# Editing an antibody Fv against a RovC-like DNA-binding domain

The target is the T6SS transcription factor RovC-like DNA binding domain-containing protein from Hyphomicrobiales, possibly just one domain of it. All structures and outcomes here come from computational prediction, not measurement.

Target sequence: MNGSTGTDGTQSSTLRDEVPWSESLTSYDRQHFKIYLRILDACADNASEEEMAHRILGIDPSIEPVRAKKALRSHIDRANWMVTTGYKELFAG

Starting design: VH: QVQLVQSGAEVKKPGSSVKVSCKASGYTFTDAAISWVRQAPGQGLEYLGIILPEFDYANYNEKFKGRVTITADKSTSTAYMELSSLRSEDTAVYYCARRELKFDKGAPKKHVWGQGTMVTVSS VL: DVVMTQSPLSLPVTLGQPASISCRSSQSLSGGGVPYILYWFQQRPGQSPRRLIYKTSNRDSGVPDRFSGSGSGTDFTLKISRVEAEDVGVYYCMQQNFFSPTFGQGTKLEIK

Structure prediction before any mutation:
Amino acid sequence: MNGSTGTDGTQSSTLRDEVPWSESLTSYDRQHFKIYLRILDACADNASEEEMAHRILGIDPSIEPVRAKKALRSHIDRANWMVTTGYKELFAG
Amino acid sequence: QVQLVQSGAEVKKPGSSVKVSCKASGYTFTDAAISWVRQAPGQGLEYLGIILPEFDYANYNEKFKGRVTITADKSTSTAYMELSSLRSEDTAVYYCARRELKFDKGAPKKHVWGQGTMVTVSS
Amino acid sequence: DVVMTQSPLSLPVTLGQPASISCRSSQSLSGGGVPYILYWFQQRPGQSPRRLIYKTSNRDSGVPDRFSGSGSGTDFTLKISRVEAEDVGVYYCMQQNFFSPTFGQGTKLEIK
């Protein structure tokens, strides 16, 4: 499935292989907040990284093993940042 | 003025369900989360769960998972908390409270509580 | 679950004197020097709770400056520099983690 990458200004939920990283919450974070929640739930259930990449990010690790691992690690890192640091930015007060 | 107005008091029998509403006004409903807290007579505060209407996402205190459902209606700016299989120990005042989300803003807005809804469970 | 333990649970205070309420968490609320999400709420008799302090030490809008919060790690304090009659009520600390906020058991402040 090829999303329409290159179309800007849409409510696109197109996943990137690399999360746009910032010390603040980003528009990507807002658009993909549910992905972070699903990753956190899957980690709590001890799901394998391959299962998470396939099920949550839609990247088949048997076909694209390097891409699956890289993309998943980037999103796991962002989800963990959210739990430890970014959630304090989630609420204004 | 930011305001949360809750539905009126309820008297329920054990085994039934109650659904409390929390109507928000004075702000864009999806800019904030709504949390639910209860207080049994003479007791402290107990967290039930939270809803983030922008994401259609609710999360619950594990103690109440399976009995509590928190929903929101964006068209009416109203959050709901439903507690099922009621028991006498569920007798409490139930509060909703607003938490501002910071995606597009720099300054915090007021943390506002609803007026509370007394739910009495008696046979 | 992070357990929040308040002391004292009952606090009789002479009008005009200072009051101090302690709140201790079962685990550190900081993982790297970021501000703790630690709140204090006041509940006057017959009223809904009201937030006094957010993020350990920030007074909410309309809260008199006689209220102050401080603390780090596992130990947090709410201070009232000069207790007034309107301060009667129950005070709760609360920690906010991502999903599972927990309250202390409350401290009842009374004028003796």
């Amino acid at each position: 499935m090829n999303g329409s990458t290159g179309t800007d200004g849409t409510q696109s939920s197109t996943l990137r292989d690399e999360v746009p990283w910032s010390e603040s919450l980003t528009s990507y974070d807002r658009q993909h907040f549910k992905i972070y929640l699903r990753i956190l739930d899957a980690c709590a259930d001890n799901a394998s990284e391959e299962e998470m990449a396939h099920r949550i990010l839609g990247i088949d690790p048997s076909i694209e093993p390097v891409r699956a691992k890289k993309a998943l690690r980037s999103h796991i890192d962002r989800a963990n940042w959210m739990v430890t640091t970014g959630y304090k930015e989630l609420f204004a007060g | 003025q930011v305001q949360l107005v809750q539905s009126g008091a309820e008297v329920k029998k054990p085994g039934s369900s109650v659904k409390v509403s929390c109507k928000a006004s004075g702000y864009t409903f999806t800019d904030a989360a709504i949390s639910w807290v209860r207080q049994a007579p003479g007791q402290g505060l107990e967290y039930l769960g939270i809803i983030l209407p922008e994401f259609d996402y609710a999360n619950y205190n594990e103690k109440f998972k399976g009995r509590v459902t928190i929903t929101a209606d964006k068209s009416t700016s109203t959050a709901y908390m439903e507690l099922s299989s009621l028991r006498s120990e569920d007798t409490a005042v139930y509060y909703c409270a607003r938490r501002e989300l910071k995606f597009d803003k720099g300054a915090p807005k007021k943390h506002v509580w609803g007026q509370g809804t007394m739910v009495t469970v008696s046979s | 679950d992070v357990v929040m333990t308040q002391s004292p649970l009952s606090l009789p205070v002479t009008l005009g004197q200072p009051a101090s309420i302690s709140c201790r968490s079962s685990q550190s609320l900081s993982g790297g020097g970021v501000p703790y999400i630690l709140y204090w709420f006041q509940q006057r008799p017959g009223q809904s709770p009201r937030r006094l302090i957010y993020k350990t030490s920030n007074r909410d809008s309309g809260v008199p400056d006689r209220f102050s919060g401080s603390g780090s790690g596992t130990d947090f304090t709410l201070k009232i520099s000069r207790v007034e009659a309107e301060d009667v009520g129950v005070y709760y600390c609360m920690q906010q983690n991502f999903f599972s906020p927990t309250f202390g058991q409350g401290t009842k402040l009374e004028i003796k």

Numbering runs sequentially along each chain rather than by an antibody scheme.

The starting Fv sits across two parts of the target. On one helix, CDR-H2 sets heavy-chain Glu54, Phe55 and Tyr57 against target Arg30, Phe33 and Leu37. At the target's C-terminus, CDR-H3 runs along Glu89 to Ala92, with heavy-chain Leu101 against target Leu90 and Phe91. Heavy-chain Phe103 and light-chain Phe98 each span both parts.

## Round 1

Against the target, heavy-chain Tyr57Asp + Ala107Leu makes for a worse predicted binder. Heavy-chain Tyr57 rests on target Leu37 beforehand, while Ala107 in CDR-H3 has no lasting contact. The variant cannot be placed reliably. A short, charged aspartate may be a poor partner for leucine, though the two edits are not separated. The start remains the running best.

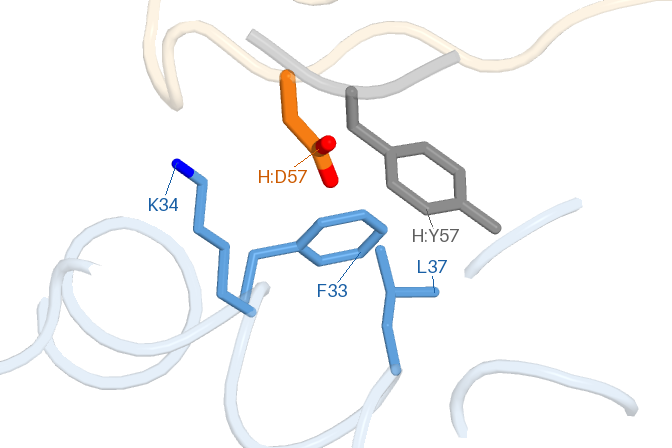
Heavy-chain Tyr57Asp near target Phe33, Lys34 and Leu37, with the old side chain gray, the new one orange and target residues blue. Only one of the repeated predictions is pictured each time, with dashes for its possible hydrogen bonds; the description keeps to bonds found in a majority of the models.

## Round 2

Heavy-chain Lys102Ser + light-chain Tyr36Gly renders the binder more potent in predicted binding. Serine gives up lysine's salt bridge to target Glu89 but keeps the backbone hydrogen bond to target Leu90. In CDR-L1, where tyrosine has no steady partner, the glycine backbone bonds to target Tyr87.

Heavy-chain Phe103 also gains target Phe33, while heavy-chain Glu100 loses its hold on target Ala92. Glycine's flexibility may let its loop settle closer, but neither edit can take sole credit. Both carry forward.

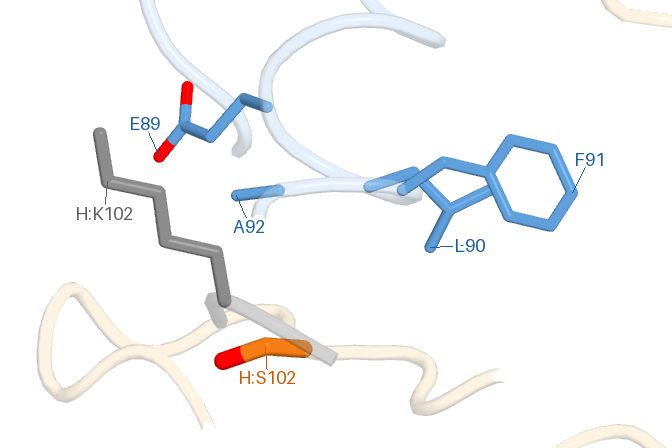
Heavy-chain Lys102Ser beside target Glu89, Leu90, Phe91 and Ala92.

## Round 3

Were the running best to take on heavy-chain Ser102Lys + Phe103Gln + light-chain Ile37Leu, predicted binding would stay about the same. Lysine restores the salt bridge to target Glu89. Glutamine only grazes target Arg30, whereas the ring it replaces covers target Leu25, Arg30, Phe33 and Leu90. Leucine, like isoleucine, lies against target Tyr87 and Lys88. Gains and losses may cancel, and the edits are set aside.

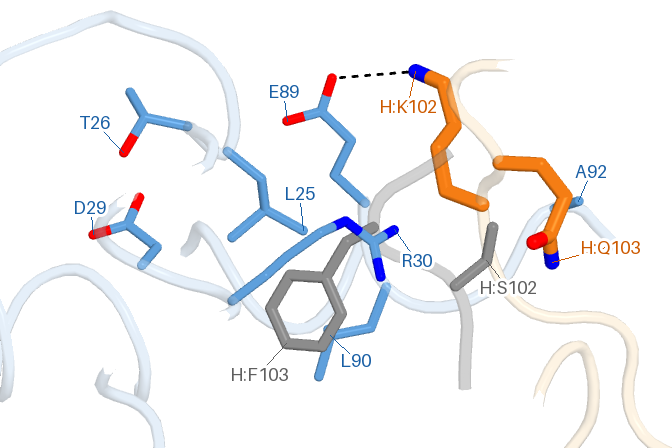
Heavy-chain Ser102Lys + Phe103Gln near target Leu25, Arg30, Glu89 and Leu90.

## Round 4

For heavy-chain Tyr57Arg + Leu101Ile + light-chain Gly36Val, the predicted outcome is a large loss of affinity. In the running best, heavy-chain Tyr57 meets target Leu37, heavy-chain Leu101 meets target Leu90 and Phe91, and the glycine bonds to target Tyr87. No dependable pose emerges for the variant, which is dropped. Isoleucine and valine branch next to the backbone and might distort their loops, while arginine puts charge beside a nonpolar surface.

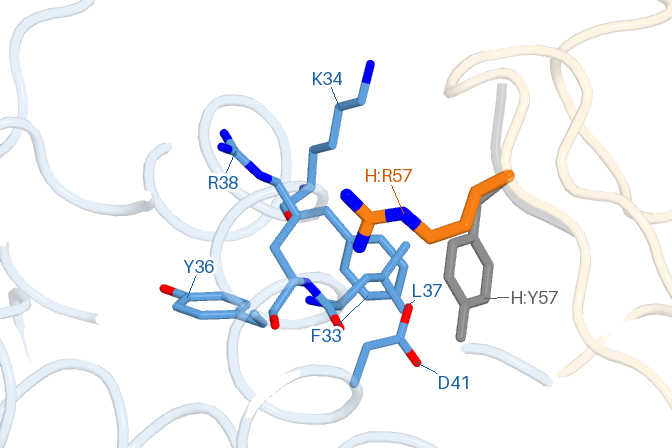
Heavy-chain Tyr57Arg, overlaid on the earlier pose, near target Leu37, Arg38 and Asp41.

## Round 5

Heavy-chain Phe55Ile + light-chain Lys55Tyr makes for a far worse binder in the prediction. The phenylalanine lies against target Phe33, while the CDR-L2 lysine only brushes target Lys88 and Gly93. Losing the contact between aromatic rings is a plausible cause, but the variant's placement is uncertain and the bulky new tyrosine could contribute. Neither edit is kept.

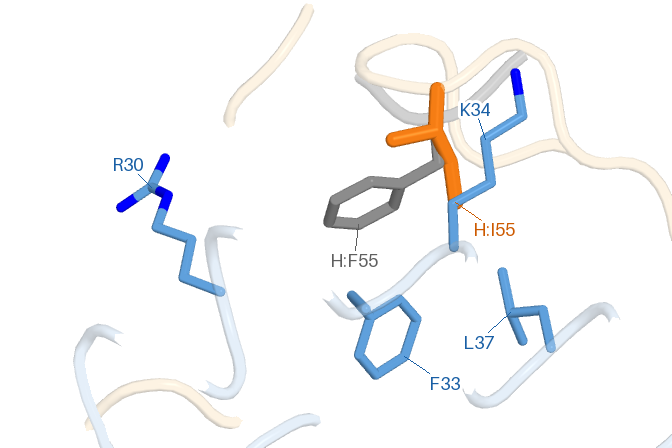
Heavy-chain Phe55Ile, overlaid on the earlier pose, near target Arg30, Phe33 and Lys34.

## Round 6

Heavy-chain Ser102Gln + Ala107Arg leaves predicted binding potency about where it is. Glutamine retains serine's backbone bond to target Leu90 and also leans on that residue. Arginine, like alanine, finds no steady partner. A bond between backbones needs no particular side chain, which may explain the tolerance for glutamine. The round 2 design stays.

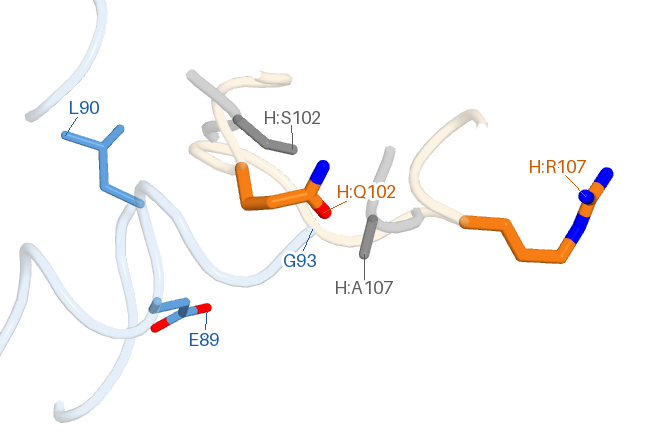
Heavy-chain Ser102Gln + Ala107Arg with target Glu89, Leu90 and Gly93.

## Round 7

Were the binder to adopt heavy-chain Arg99Ile + light-chain Ile37Leu + Gln96Leu, the expected result would be essentially unchanged binding. Heavy-chain Ile99 and light-chain Leu96 turn glancing contacts with target Phe91 into nonpolar packing. However, the pose shifts: light-chain Leu37 keeps target Lys88 but loses Tyr87, and heavy-chain Phe103 leaves target Phe33. Better coverage of one ring seems to be offset elsewhere, and the edits are not retained.

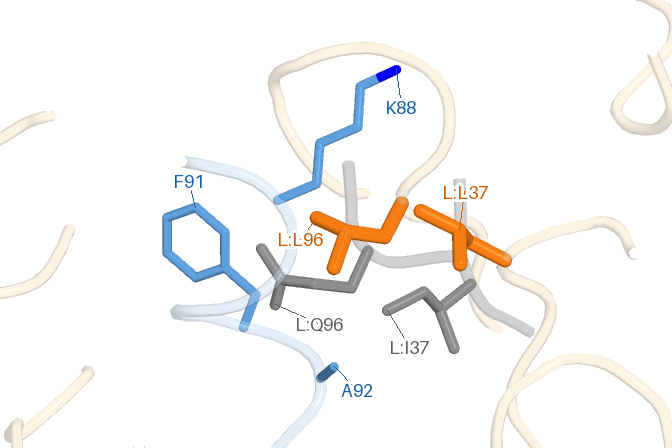
Light-chain Ile37Leu + Gln96Leu near target Lys88, Phe91 and Ala92, with the old binder overlaid on the new pose.

## Round 8

For heavy-chain Glu54Asp + light-chain Tyr54Thr + Lys55Asn, the prediction is no appreciable change in affinity. The shorter aspartate still forms a salt bridge with target Arg30, suggesting that either acid can serve. The smaller light-chain residues largely withdraw from target Gly93. Heavy-chain Phe55 gains packing on target Arg30 and Leu90, perhaps compensating for that and for the lost backbone bond from heavy-chain Ser102 to target Leu90. The running best stands.

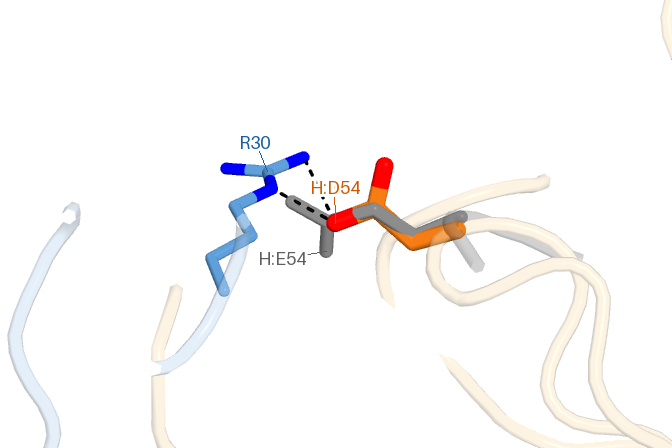
Heavy-chain Glu54Asp beside target Arg30, with the old binder overlaid on the new pose.

## Round 9

Against the target, heavy-chain Tyr57Val + light-chain Pro35Tyr + Tyr54Asn makes for a much worse predicted binder. The edits remove the rings resting on target Leu37 and Gly93, along with a CDR-L1 proline that fits against target Thr84 and Tyr87. Replacing that compact, rigid residue could reshape the loop, but without a trustworthy pose the cause stays open. The variant is discarded.

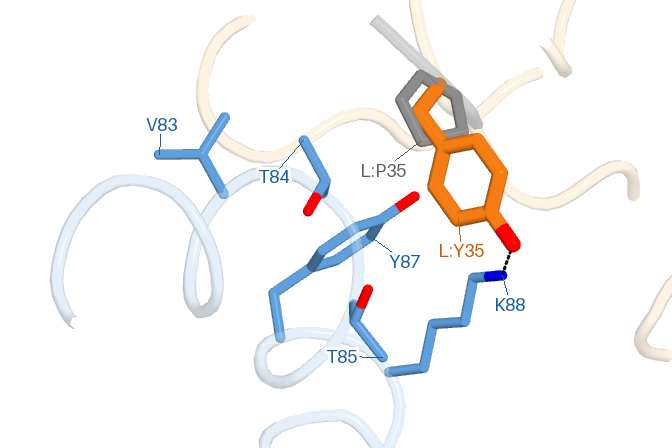
Light-chain Pro35Tyr near target Thr84, Tyr87 and Lys88.

## Round 10

Heavy-chain Arg99Asn + Ser102Asp renders the binder less potent in modelled binding. Asparagine, like arginine, only skims target Phe91. Aspartate loses the backbone bond to target Leu90, and light-chain Phe98 slips off target Leu40. Since that bond also disappears in round 8 without a net cost, repulsion between aspartate and target Glu89 may be part of the explanation. Neither edit carries forward.

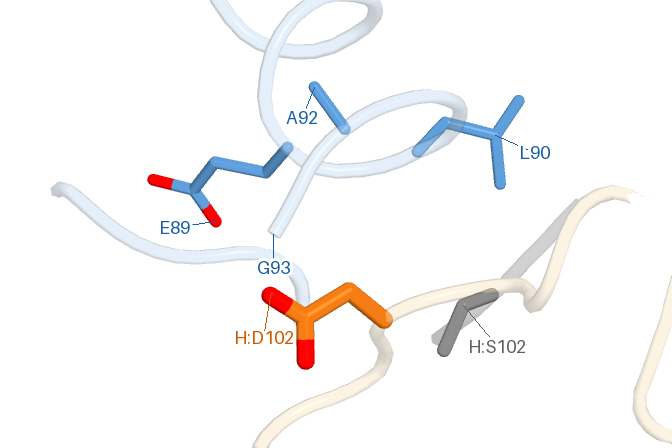
Heavy-chain Ser102Asp near target Glu89, Leu90 and Ala92.

## Round 11

Were the binder to take on heavy-chain Phe55Gly + Arg99Thr + light-chain Phe98Lys, the result would be a large predicted loss of binding. Light-chain Phe98 in CDR-L3 fills a hydrophobic pocket formed by target Phe33, Leu37, Leu40, Met82, Val83 and Tyr87, where burying lysine's charge is probably costly. Glycine removes another ring from target Phe33, while threonine replaces a marginal neighbor of target Phe91. The variant has no reliable pose to test these ideas and is dropped.

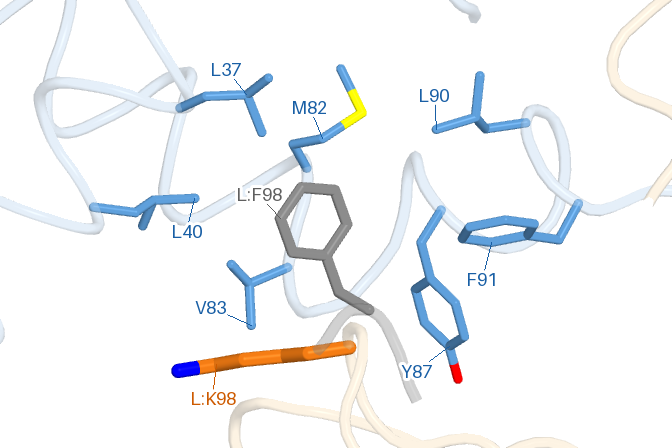
Light-chain Phe98Lys, overlaid on the earlier pose, among target Leu37, Leu40, Met82, Val83 and Tyr87.

## Round 12

For heavy-chain Asp31Ile + light-chain Tyr39Arg, the computed outcome is a loss of affinity. The CDR-H1 aspartate only just reaches target Arg30, and the CDR-L1 tyrosine grazes target Phe91. These faint contacts do not explain the loss, and the variant's own position is unresolved. The running best is unchanged.

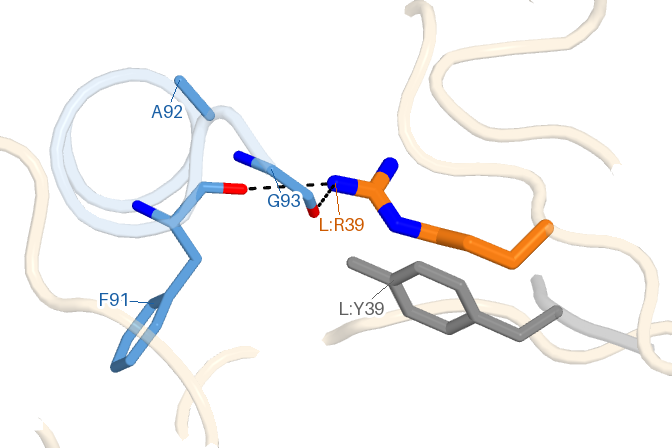
Light-chain Tyr39Arg near target Phe91, Ala92 and Gly93.

## Round 13

Heavy-chain Leu101Lys + light-chain Phe98Tyr makes for a far weaker predicted binder. One edit puts charge where leucine meets target Leu90 and Phe91. The other adds a hydroxyl to the ring in the target's hydrophobic pocket. Either might bury a polar group without a partner, though no convincing pose is available to confirm it. Both are left behind.

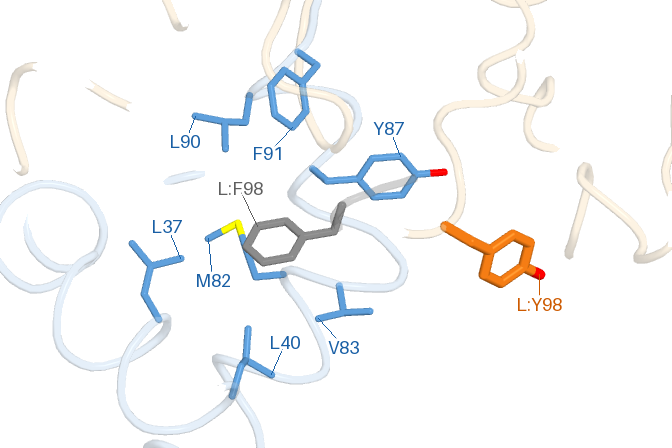
Light-chain Phe98Tyr, overlaid on the earlier pose, among target Leu37, Leu40, Met82 and Tyr87.

## Round 14

Heavy-chain Phe103Asp + light-chain Pro35Val + Phe98Tyr renders the binder much less potent in the prediction. Aspartate replaces the ring spanning target Leu25 and Leu90, valine replaces the proline against target Thr84 and Tyr87, and tyrosine again replaces the pocket's phenylalanine. The new contacts cannot be established. Sharing an edit with round 13 casts suspicion on the hydroxyl without isolating it. The round 2 design remains the running best.

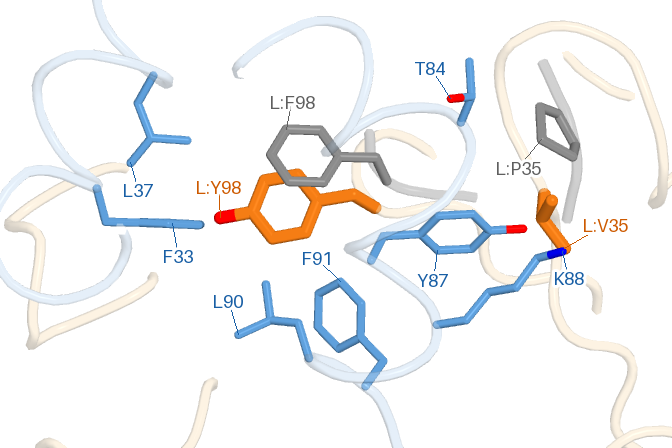
Light-chain Phe98Tyr + Pro35Val, overlaid on the earlier pose, near target Phe33, Leu37, Thr84 and Tyr87.

## Round 15

Were the binder to adopt heavy-chain Phe55Tyr + Glu100Pro, the result would be a large improvement in predicted binding. Tyrosine keeps a ring on target Phe33 and adds a hydrogen bond to the backbone of target Arg30, plus packing and a backbone bond with target Lys34. Here a hydroxyl finds a partner.

Proline turns glutamate's faint contacts into a backbone hydrogen bond with target Ala92, possibly by stiffening CDR-H3. Their separate contributions are unknown, and both edits enter the running best.

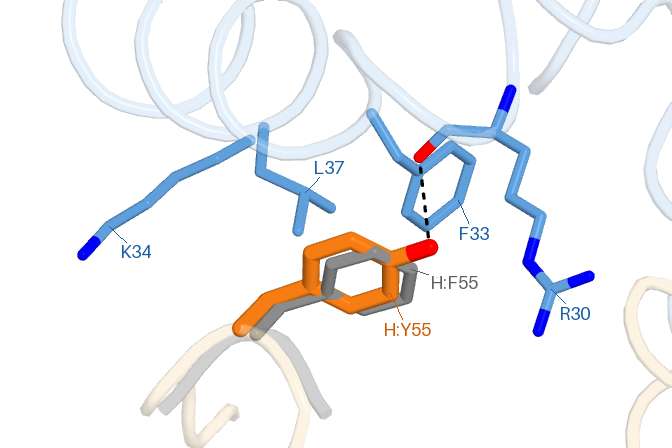
Heavy-chain Phe55Tyr beside target Arg30, Phe33, Lys34 and Leu37.

## Round 16

For heavy-chain Pro100Glu + Ser102Gln + light-chain Phe99Leu, the predicted outcome is a gain of affinity. Restoring glutamate gives up the bond to target Ala92. Glutamine loses serine's bond to the backbone of target Glu89 but still bonds to and leans on target Leu90. In CDR-L3, phenylalanine's contact with target Leu40 gives way to leucine's with target Phe91.

That new packing may help, although the edit is not isolated. The proline appears dispensable in this combination. All three edits are kept.

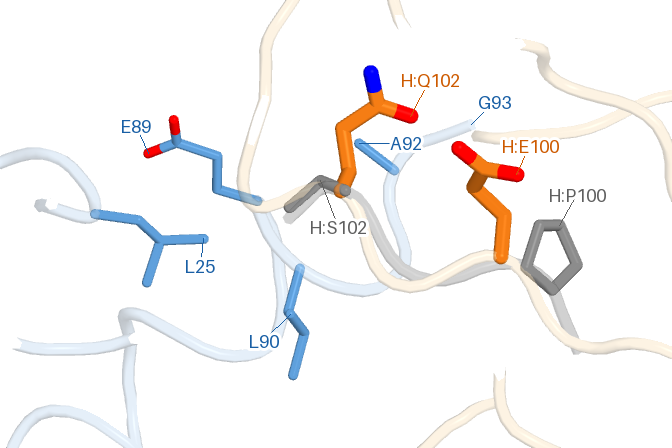
Heavy-chain Ser102Gln + Pro100Glu near target Glu89, Leu90 and Ala92.

## The final design

The round 16 design is the best overall, with far better predicted binding than the start. It differs from the start by heavy-chain Phe55Tyr + Lys102Gln and light-chain Tyr36Gly + Phe99Leu, and its interface is modelled with confidence.

Final design: VH: QVQLVQSGAEVKKPGSSVKVSCKASGYTFTDAAISWVRQAPGQGLEYLGIILPEYDYANYNEKFKGRVTITADKSTSTAYMELSSLRSEDTAVYYCARRELQFDKGAPKKHVWGQGTMVTVSS VL: DVVMTQSPLSLPVTLGQPASISCRSSQSLSGGGVPGILYWFQQRPGQSPRRLIYKTSNRDSGVPDRFSGSGSGTDFTLKISRVEAEDVGVYYCMQQNFLSPTFGQGTKLEIK

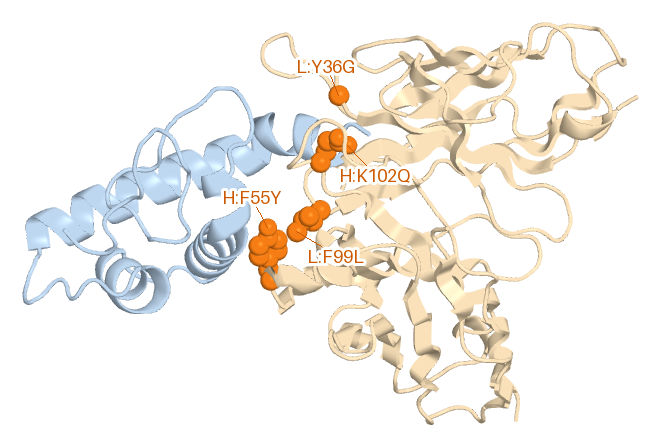
The whole final complex, with the target pale blue, the binder pale orange and side chains that differ from the start as orange spheres.

## What this target wants

The predictions favor a nonpolar core: light-chain Phe98 in the pocket around target Leu40 and Met82, heavy-chain Leu101 on target Leu90 and Phe91, and light-chain Leu99 also on target Phe91. Heavy-chain Phe103 extends this core, though one combination tolerates glutamine there.

Along the target helix bearing Phe33 and Leu37, they favor aromatic residues at heavy-chain 55 and 57. In the final design these are tyrosines that hydrogen-bond to target Arg30 and Asp41, respectively. Heavy-chain Asp31, Glu54 and Asp104 complement target Arg30 with negative charge.

Near the target's C-terminus, the favored designs use backbone hydrogen bonds, with glycine at light-chain 36 and neutral serine or glutamine at heavy-chain 102.

The predictions argue against charged or polar groups at light-chain 98 and heavy-chain 101, removing the CDR-H2 rings, replacing light-chain Pro35, and placing an acid beside target Glu89. Every variant combines edits, so each of these single-position preferences remains an inference.